The surface this binder covered was a patch of helices, edged by loops and a short stretch of strand, where hydrophobic side chains lay among charged ones. It belonged to a TIGR00299 family protein from Bacillota, and the binder was a nanobody. Every structure and binding effect I describe was computed, and none was measured.

The target, possibly one domain of the full protein, had this sequence: MGKILYFDCLGGLSGDMTLGALLDLGVEKDIFIGELDKLNVEGFSLDINKKRKDGISATDVYVHIDENLVYPKRNLNDIINIIDESLISQRAKEIGKSIFILVAESEARVHGQPVEDIFFHEIGALDSIVDIMGASICIDLLDVDKVYASPIHLGTGFIECANGIIPIPAPATVEVLKDVPIYQTNIKTELVTPTGAAIIKTIAENFISMPKMTIKRVGYGSGKKNLPIKNLLRVIIGEEVVN

The nanobody started out as: EVQLVESGGGLVQPGGSLRLSCAASGFTFGFEDFIHWVRRAPGKGEELVARIIPRLGSTYYADSVKGRFTISADISKNTAYLQMNSLRVEDTAVYYCARSVKFPIRPDSLSLITHWGQGTLVTVSS

Folding the sequences together gives this model.
């Protein structure tokens, strides 16, 4: 029997929801922070709180970026160098680099540019580093044999942003989720961000209904929205039942 | 059609060296491609030896070969290599090149491999 991690993505999927869910599942907070500090990246702090959302106990993560600092623009190579030079585990480095590559390639295709010409904006790059590397560290610390996910529940509608109005799912999210089973219902909001999509696309080996398993622990990551469905990411760790 | 063709196997004495090659065709190395060297010793199961993500340069080595073997790739030739130094009798096996396109959470897992080469025999004997 193998130790599996299952992502139930009905209620949303983002970088911060993923961090919340994995911490709620049982990744020890002080160990996680200690590993994250090994990135040697300045200008952020984490606010990690247990909350009740829609009657369910969940962990909420907020990444604070110090807006008083000046941050460089970072391309993919700059981010790869930060990861390679860090003191985090080799496994966390591999996971994180693979996720960033997927994001960068997807953005490159959306914009019709070579991947080497894609820049992560100053504050957005740091937020992405924390979310992606935080998730990578958590996955490494959980020491699971396999990751599965449900088919991905996408929202509908529009996002108003600095560059105008864009559709939901965002172009980058759609590009990331090529070859991934998706579905939509009548939820008119962004349920899945490009970062959330990239994390799960990278680490999940299949997108299926919950496998035959003995459940050992359940964790919930809180979203920030009030929706007709619970805006929560559920993750389940347990042992796969092998026939 | 995806094909992986191994070469470079043979007979070598303990302490010697060999270089294995894996020529890939039917696809070009992308960022999603994992190239594995897997070996099967007589009477044993399959063991991951080394793995590379060619476009990223990221590598993994089994503890039994760490420090002695080096995996590499030449993107322009669409070819992966296994440099095997300080060979031991227990390294005797058929060595297979293999491909996967999904990240293996357990780095020594073989469950995601989709394509296998035919294998090349390495014999380490005096």
């Amino acid at each position: 029997m193998g130790k599996i991690l299952y992502f139930d993505c009905l209620g949303g999927l983002s970088g911060d929801m993923t961090l919340g869910a994995l911490l709620d599942l049982g990744v020890e907070k002080d160990i996680f922070i200690g590993e994250l500090d090994k990135l040697n990246v300045e200008g952020f702090s984490l606010d990690i709180n247990k909350k009740r959302k829609d009657g369910i106990s969940a962990t909420d993560v907020y990444v604070h970026i110090d807006e008083n600092l000046v941050y460089p623009k970072r391309n993919l190579n700059d981010i790869i160098n930060i990861i390679d030079e860090s003191l985090i585990s080799q496994r966390a480095k591999e996971i994180g680099k693979s996720i960033f590559i997927l994001v960068a390639e997807s953005e490159a295709r959306v914009h019709g540019q070579p991947v080497e010409d894609i820049f992560f904006h100053e504050i957005g790059a740091l937020d992405s580093i924390v979310d992606i590397m935080g998730a990578s560290i958590c996955i490494d610390l959980l020491d699971v044999d396999k990751v599965y996910a449900s088919p991905i529940h996408l929202g509908t509608g529009f996002i108003e942003c600095a560059n105008g109005i864009i559709p939901i799912p965002a172009p980058a999210t759609v590009e990331v989720l090529k070859d991934v089973p998706i579905y939509q219902t009548n939820i008119k909001t962004e349920l899945v961000t490009p970062t959330g999509a990239a994390i799960i696309k990278t680490i999940a080996e299949n997108f299926i209904s919950m496998p035959k398993m003995t459940i050992k622990r359940v964790g919930y990551g809180s979203g920030k929205k009030n929706l007709p469905i619970k805006n929560l990411l559920r993750v389940i760790i347990g042992e796969e039942v092998v026939n | 059609e995806v094909q992986l063709v191994e070469s470079g196997g043979g007979l070598v004495q303990p302490g010697g060296s060999l270089r294995l090659s894996c020529a890939a065709s039917g696809f070009t190395f992308g960022f999603e491609d994992f190239i594995h060297w897997v070996r099967r010793a007589p009477g044993k199961g399959e063991e991951l030896v080394a793995r590379i993500i060619p476009r990223l340069g990221s590598t993994y080595y089994a503890d039994s070969v760490k420090g002695r073997f080096t995996i590499s790739a030449d993107i322009s030739k669409n070819t992966a290599y296994l440099q095997m130094n300080s060979l031991r009798v227990e390294d005797t096996a058929v060595y297979y090149c293999a491909r996967s396109v999904k990240f293996p959470i357990r780095p020594d897992s073989l469950s995601l491999i989709t394509h296998w080469g035919q294998g090349t025999l390495v014999t380490v004997s005096s």

Residues were numbered sequentially along each chain, without an antibody numbering scheme. In the starting model, CDR1 lay by the target's I101 and E105, CDR2 reached its E94 and I101, and CDR3 stretched from that same helix to the target loops around D145 and E205. Each design was made from the best one so far, which I call the reference, and compared with it.

We began in CDR3 with F103W. If tested, this design was expected to come out far behind the reference. The phenylalanine had rested against the target's E94, I95 and T202, whereas the tryptophan kept only E94. Contacts changed elsewhere too, and the binder's S58 lost its hydrogen bond to target E94. The larger ring probably could not settle into the same space, and F103 stayed.

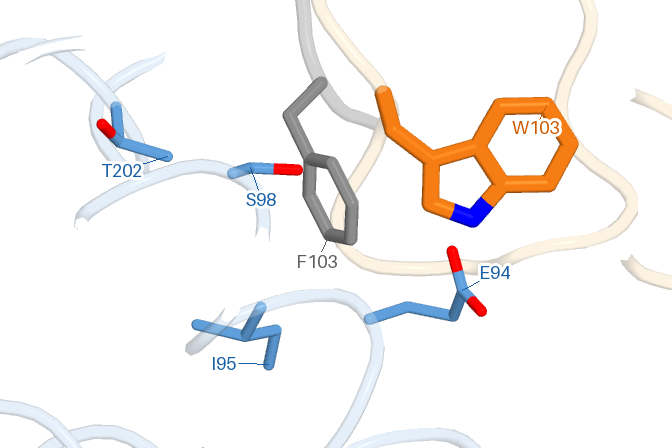
F103W is shown with target E94, I95, S98 and T202, with the old side chain in gray, the new one in orange and target residues in blue. Only one of the repeated predictions is pictured each time, with dashes for its possible hydrogen bonds; the text goes by what most predictions agree on, which may be fewer bonds.

Next came I53L in CDR2, and because of it the predicted interaction was undermined. Both side chains only grazed the target's S98, so the contacts did not explain the loss. The isoleucine was kept.

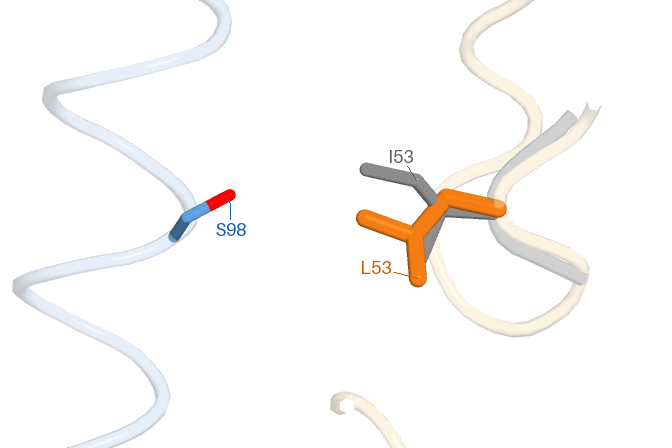
I53L is shown beside target S98.

For S58H, also in CDR2, the computed verdict was an impaired binder. The serine had made a hydrogen bond to target E94. The histidine leaned on the target's E94 and K97 and hydrogen-bonded to K97 instead. A small hydroxyl paired with a carboxylate seemed to be worth more here than the added bulk of a ring, and the serine remained.

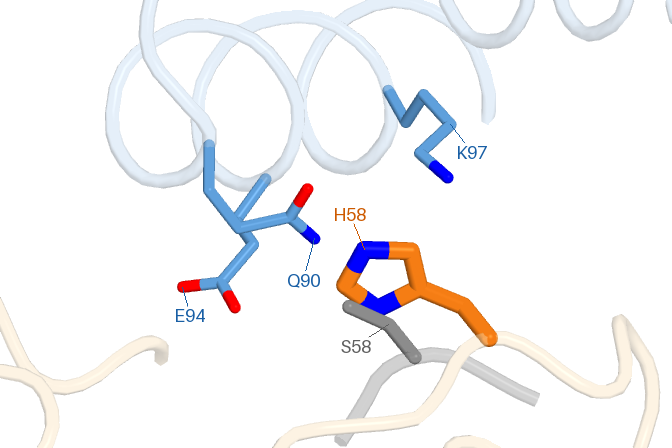
S58H is shown with target Q90, E94 and K97.

Back in CDR3, a test of R106K was predicted to find it about level with the reference. The arginine had formed salt bridges with the target's D143 and D145 and a hydrogen bond to the D143 backbone, while sitting near the like charge of target R91. The lysine kept only the packing and salt bridge at D145, but it avoided that repulsion, and neighboring binder residues gained contacts. These effects may have cancelled, and the change was not carried forward.

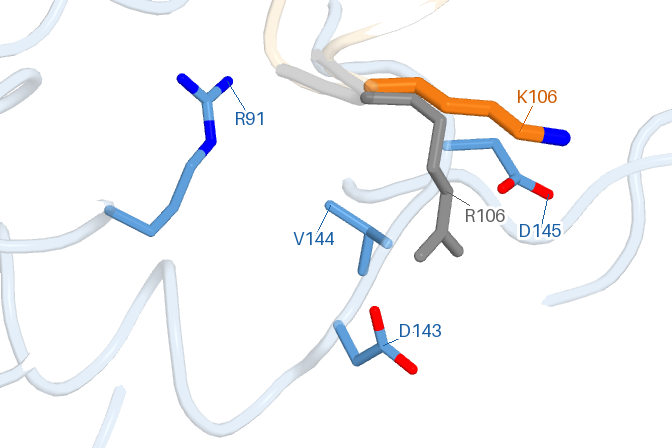
R106K is shown with target R91, D143, V144 and D145.

One residue earlier, through I105M, the modelled interaction was reinforced. The isoleucine had nestled against the target's V144, V147 and I203, with its backbone hydrogen-bonded to target R91. The methionine preserved all of that and also reached the target's D145 and K146. Its longer, more flexible side chain probably fitted this largely hydrophobic spot more fully. This design became the reference.

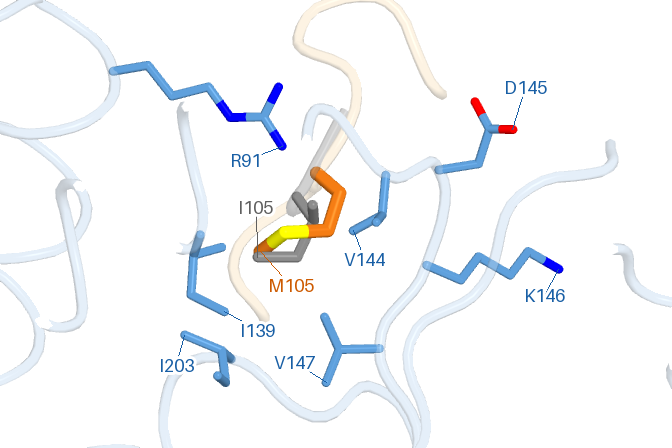
I105M is shown among target R91, I139, V144, D145, K146, V147 and I203.

The next design combined E32N in CDR1 with S111R in CDR3, and the predicted verdict was an improved binder. The binder's E32 had been close to the target's E105, acid beside acid, while the neutral asparagine made no lasting contact. At position 111, the serine had had no stable partner, while the arginine formed a salt bridge with target E205 and lay against target K146, despite their shared positive charge. The binder's K102 lost its hydrogen bond to the backbone of target A204. Either the relieved repulsion or the new salt bridge could have helped, and this design could not separate them. Both changes entered the reference.

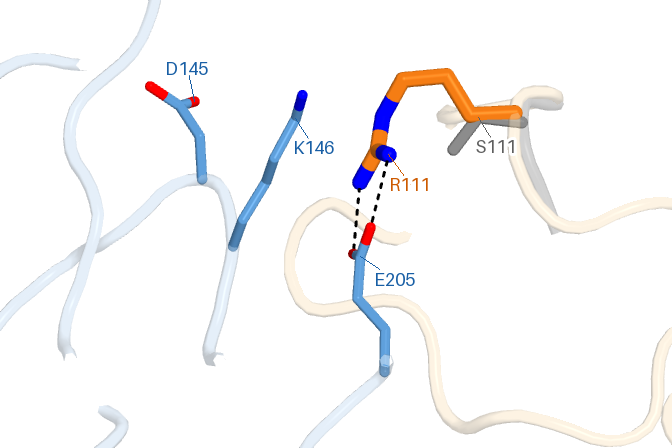
S111R is shown with target D145, K146 and E205.

Were R111W put to the test, it was expected to fall far behind that reference. The tryptophan still touched target E205, but it could not form the salt bridge, and it no longer reached target K146. The binder's M105 also came away from target V144. New contacts from CDR2 evidently did not compensate. A bulky neutral ring seemed poorly suited to this charged edge, and R111 was retained.

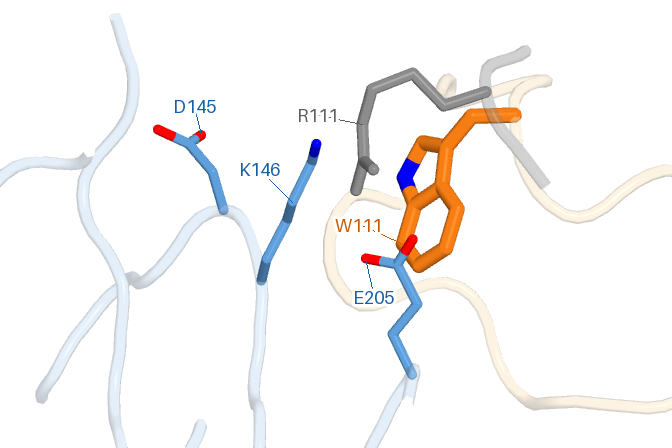
R111W is shown with target D145, K146 and E205.

As a result of R106N, the predicted interaction was weakened. The short asparagine made a hydrogen bond to target D145 but gave up the arginine's packing and salt bridges there, along with all contact with target D143. Farther away, the binder's S58 lost its hydrogen bond to target E94. Since the lysine had been tolerated, keeping a side chain resting on D145 may have been what mattered. The reference kept its arginine.

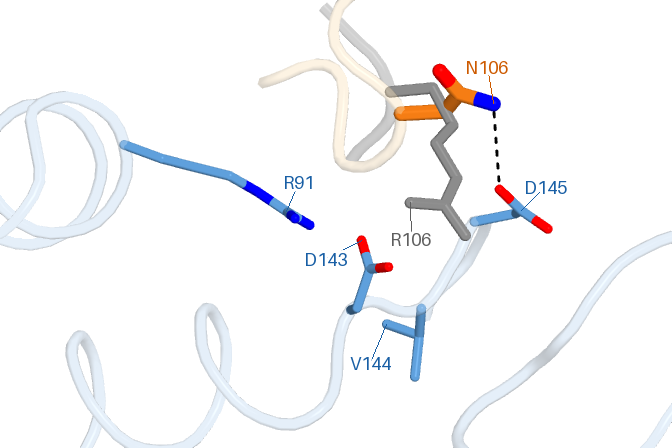
R106N is shown with target R91, D143, V144 and D145.

In CDR1, F31V earned the computed verdict of a better binder. The phenylalanine had lain on the target's I101 and E105, and the valine sat against its S98 and I101. The effects spread into CDR2, where the binder's R55 now touched target I101 and formed a salt bridge with target E105, and the binder's I53 met target E94. In CDR3, M105 lost touch with target K146. Trimming the ring may have let CDR2 settle closer to the helix, so the benefit could have come largely through the neighbors. V31 joined the reference.

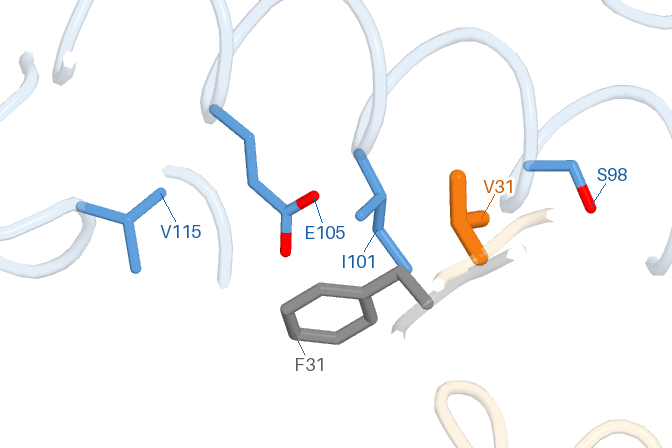
F31V is shown with target S98, I101, E105 and V115.

If F103P were tested, the prediction was that it would trail the reference by a wide margin. The phenylalanine had covered the target's E94 and I95, while the proline touched its S98 and T202. The whole nanobody shifted, and the binder's V31, I53 and R55 each lost packing they had just gained. Proline removed the aromatic ring and constrained the backbone, and either could have unsettled the loop. Like the tryptophan, it failed to reach target I95. F103 stayed.

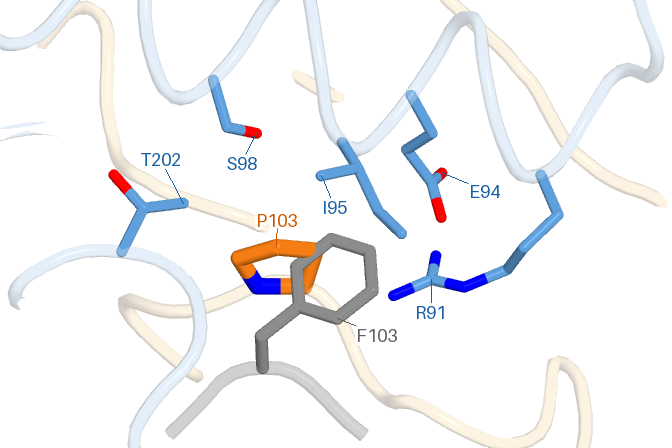
F103P is shown with target R91, E94, I95, S98 and T202.

Next door, P104S left the modelled interaction essentially undisturbed. Neither the proline nor the serine held a persistent contact with the target, although the binder's R106 gained a hydrogen bond to the backbone of target V144. The loop apparently did not depend on this proline's rigidity. With no clear gain, the change was set aside.

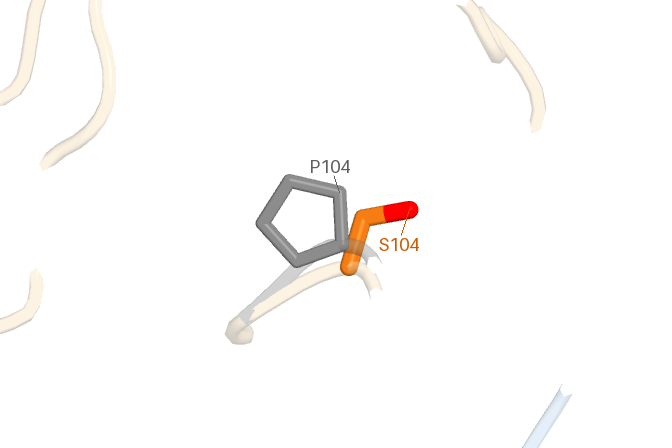
P104S is shown with no target residue near enough to be drawn.

For M105S, the predicted verdict was a severely impaired binder. In the current reference, the methionine lay against the target's I139, V144, D145, V147 and I203. The serine kept the backbone hydrogen bond to target R91, still touched target D145 and added a hydrogen bond to its backbone, but it reached none of the hydrophobic residues. A new polar bond was probably poor compensation for leaving that cluster uncovered. The methionine was kept.

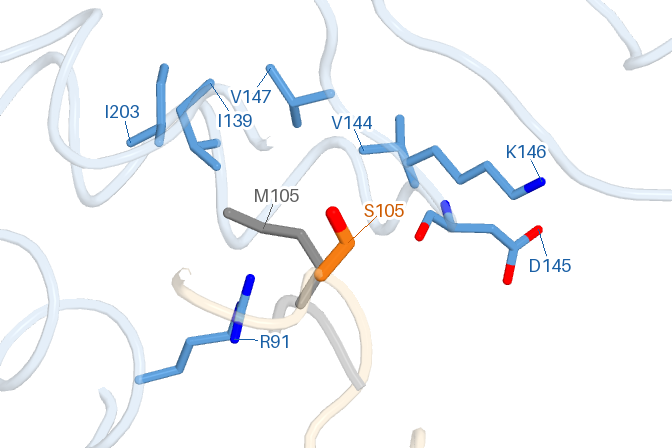
M105S is shown among target R91, I139, V144, D145, K146, V147 and I203.

Back in CDR2, S58M was expected to finish far behind the reference in a test. By now the serine was hydrogen-bonded to the target's Q90 as well as its E94. The methionine pressed on the target's E94 and K97 and made neither bond, and the binder's V31, I53 and R55 lost some of their packing. Together with the histidine result, this suggested a position suited to a small polar group. S58 remained.

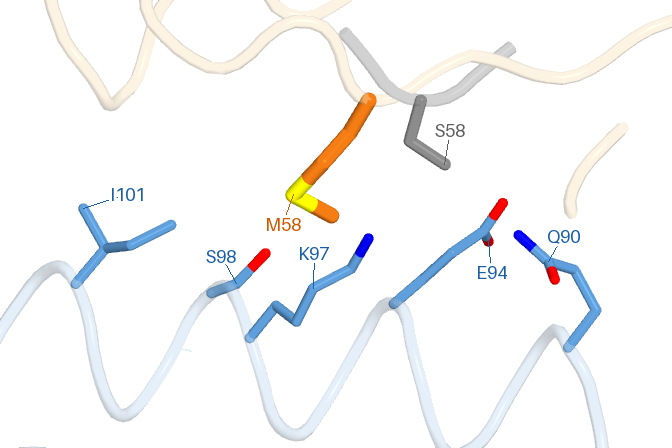
S58M is shown with target Q90, E94, K97, S98 and I101.

With R106L in CDR3, the predicted interaction was about as strong as before. The leucine gave up the arginine's salt bridges and hydrogen bond and simply rested on target D145, while the binder's M105 lost contact with target V144. It also removed the positive charge near target R91. Arginine, lysine and leucine all packed against D145, and asparagine did not, so that packing may have counted for more than charge, although the comparisons used different references. The reference was unchanged.

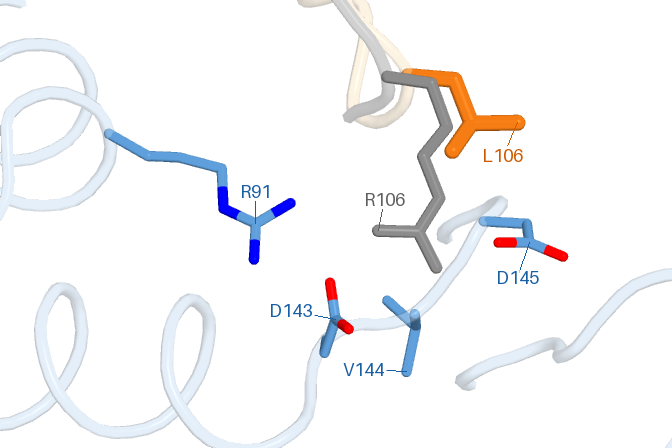
R106L is shown with target R91, D143, V144 and D145.

The best design overall therefore carried F31V, E32N, I105M and S111R. It was predicted to bind far better than the starting nanobody, and its interface was modelled with confidence.

Its sequence was: EVQLVESGGGLVQPGGSLRLSCAASGFTFGVNDFIHWVRRAPGKGEELVARIIPRLGSTYYADSVKGRFTISADISKNTAYLQMNSLRVEDTAVYYCARSVKFPMRPDSLRLITHWGQGTLVTVSS

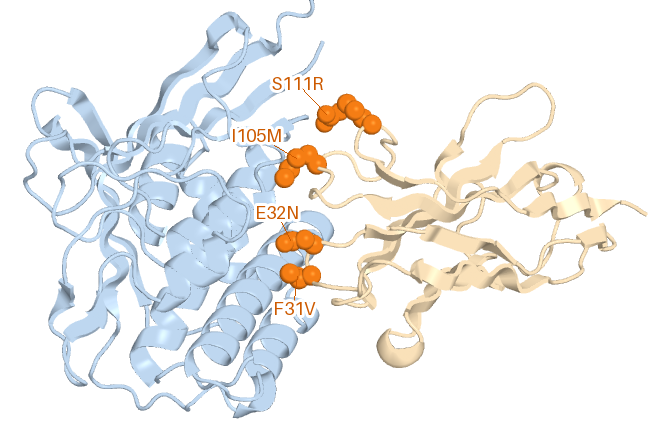
The final complex is shown with the target in pale blue, the binder in pale orange and the side chains that differ from the start as orange spheres.

So what did this target want from a binder? In CDR3, the predictions favored a phenylalanine at 103 against the target's E94 and I95, and a long, flexible hydrophobic side chain at 105 among the target's I139, V144, V147 and I203. They favored an arginine at 111 beside target E205 together with a neutral residue at 32, a pair that was only ever introduced jointly. Position 106 seemed to need a side chain able to pack on target D145, charged or not, and position 104 tolerated serine.

Along the helix, the predictions favored a compact valine at 31, isoleucine over leucine at 53 and a hydrogen-bonding serine at 58, with the binder's R51 and R55 paired to the target's E94 and E105, respectively. The changes they most strongly disfavored were tryptophan or proline at 103, a small polar residue at 105, tryptophan at 111 and methionine at 58.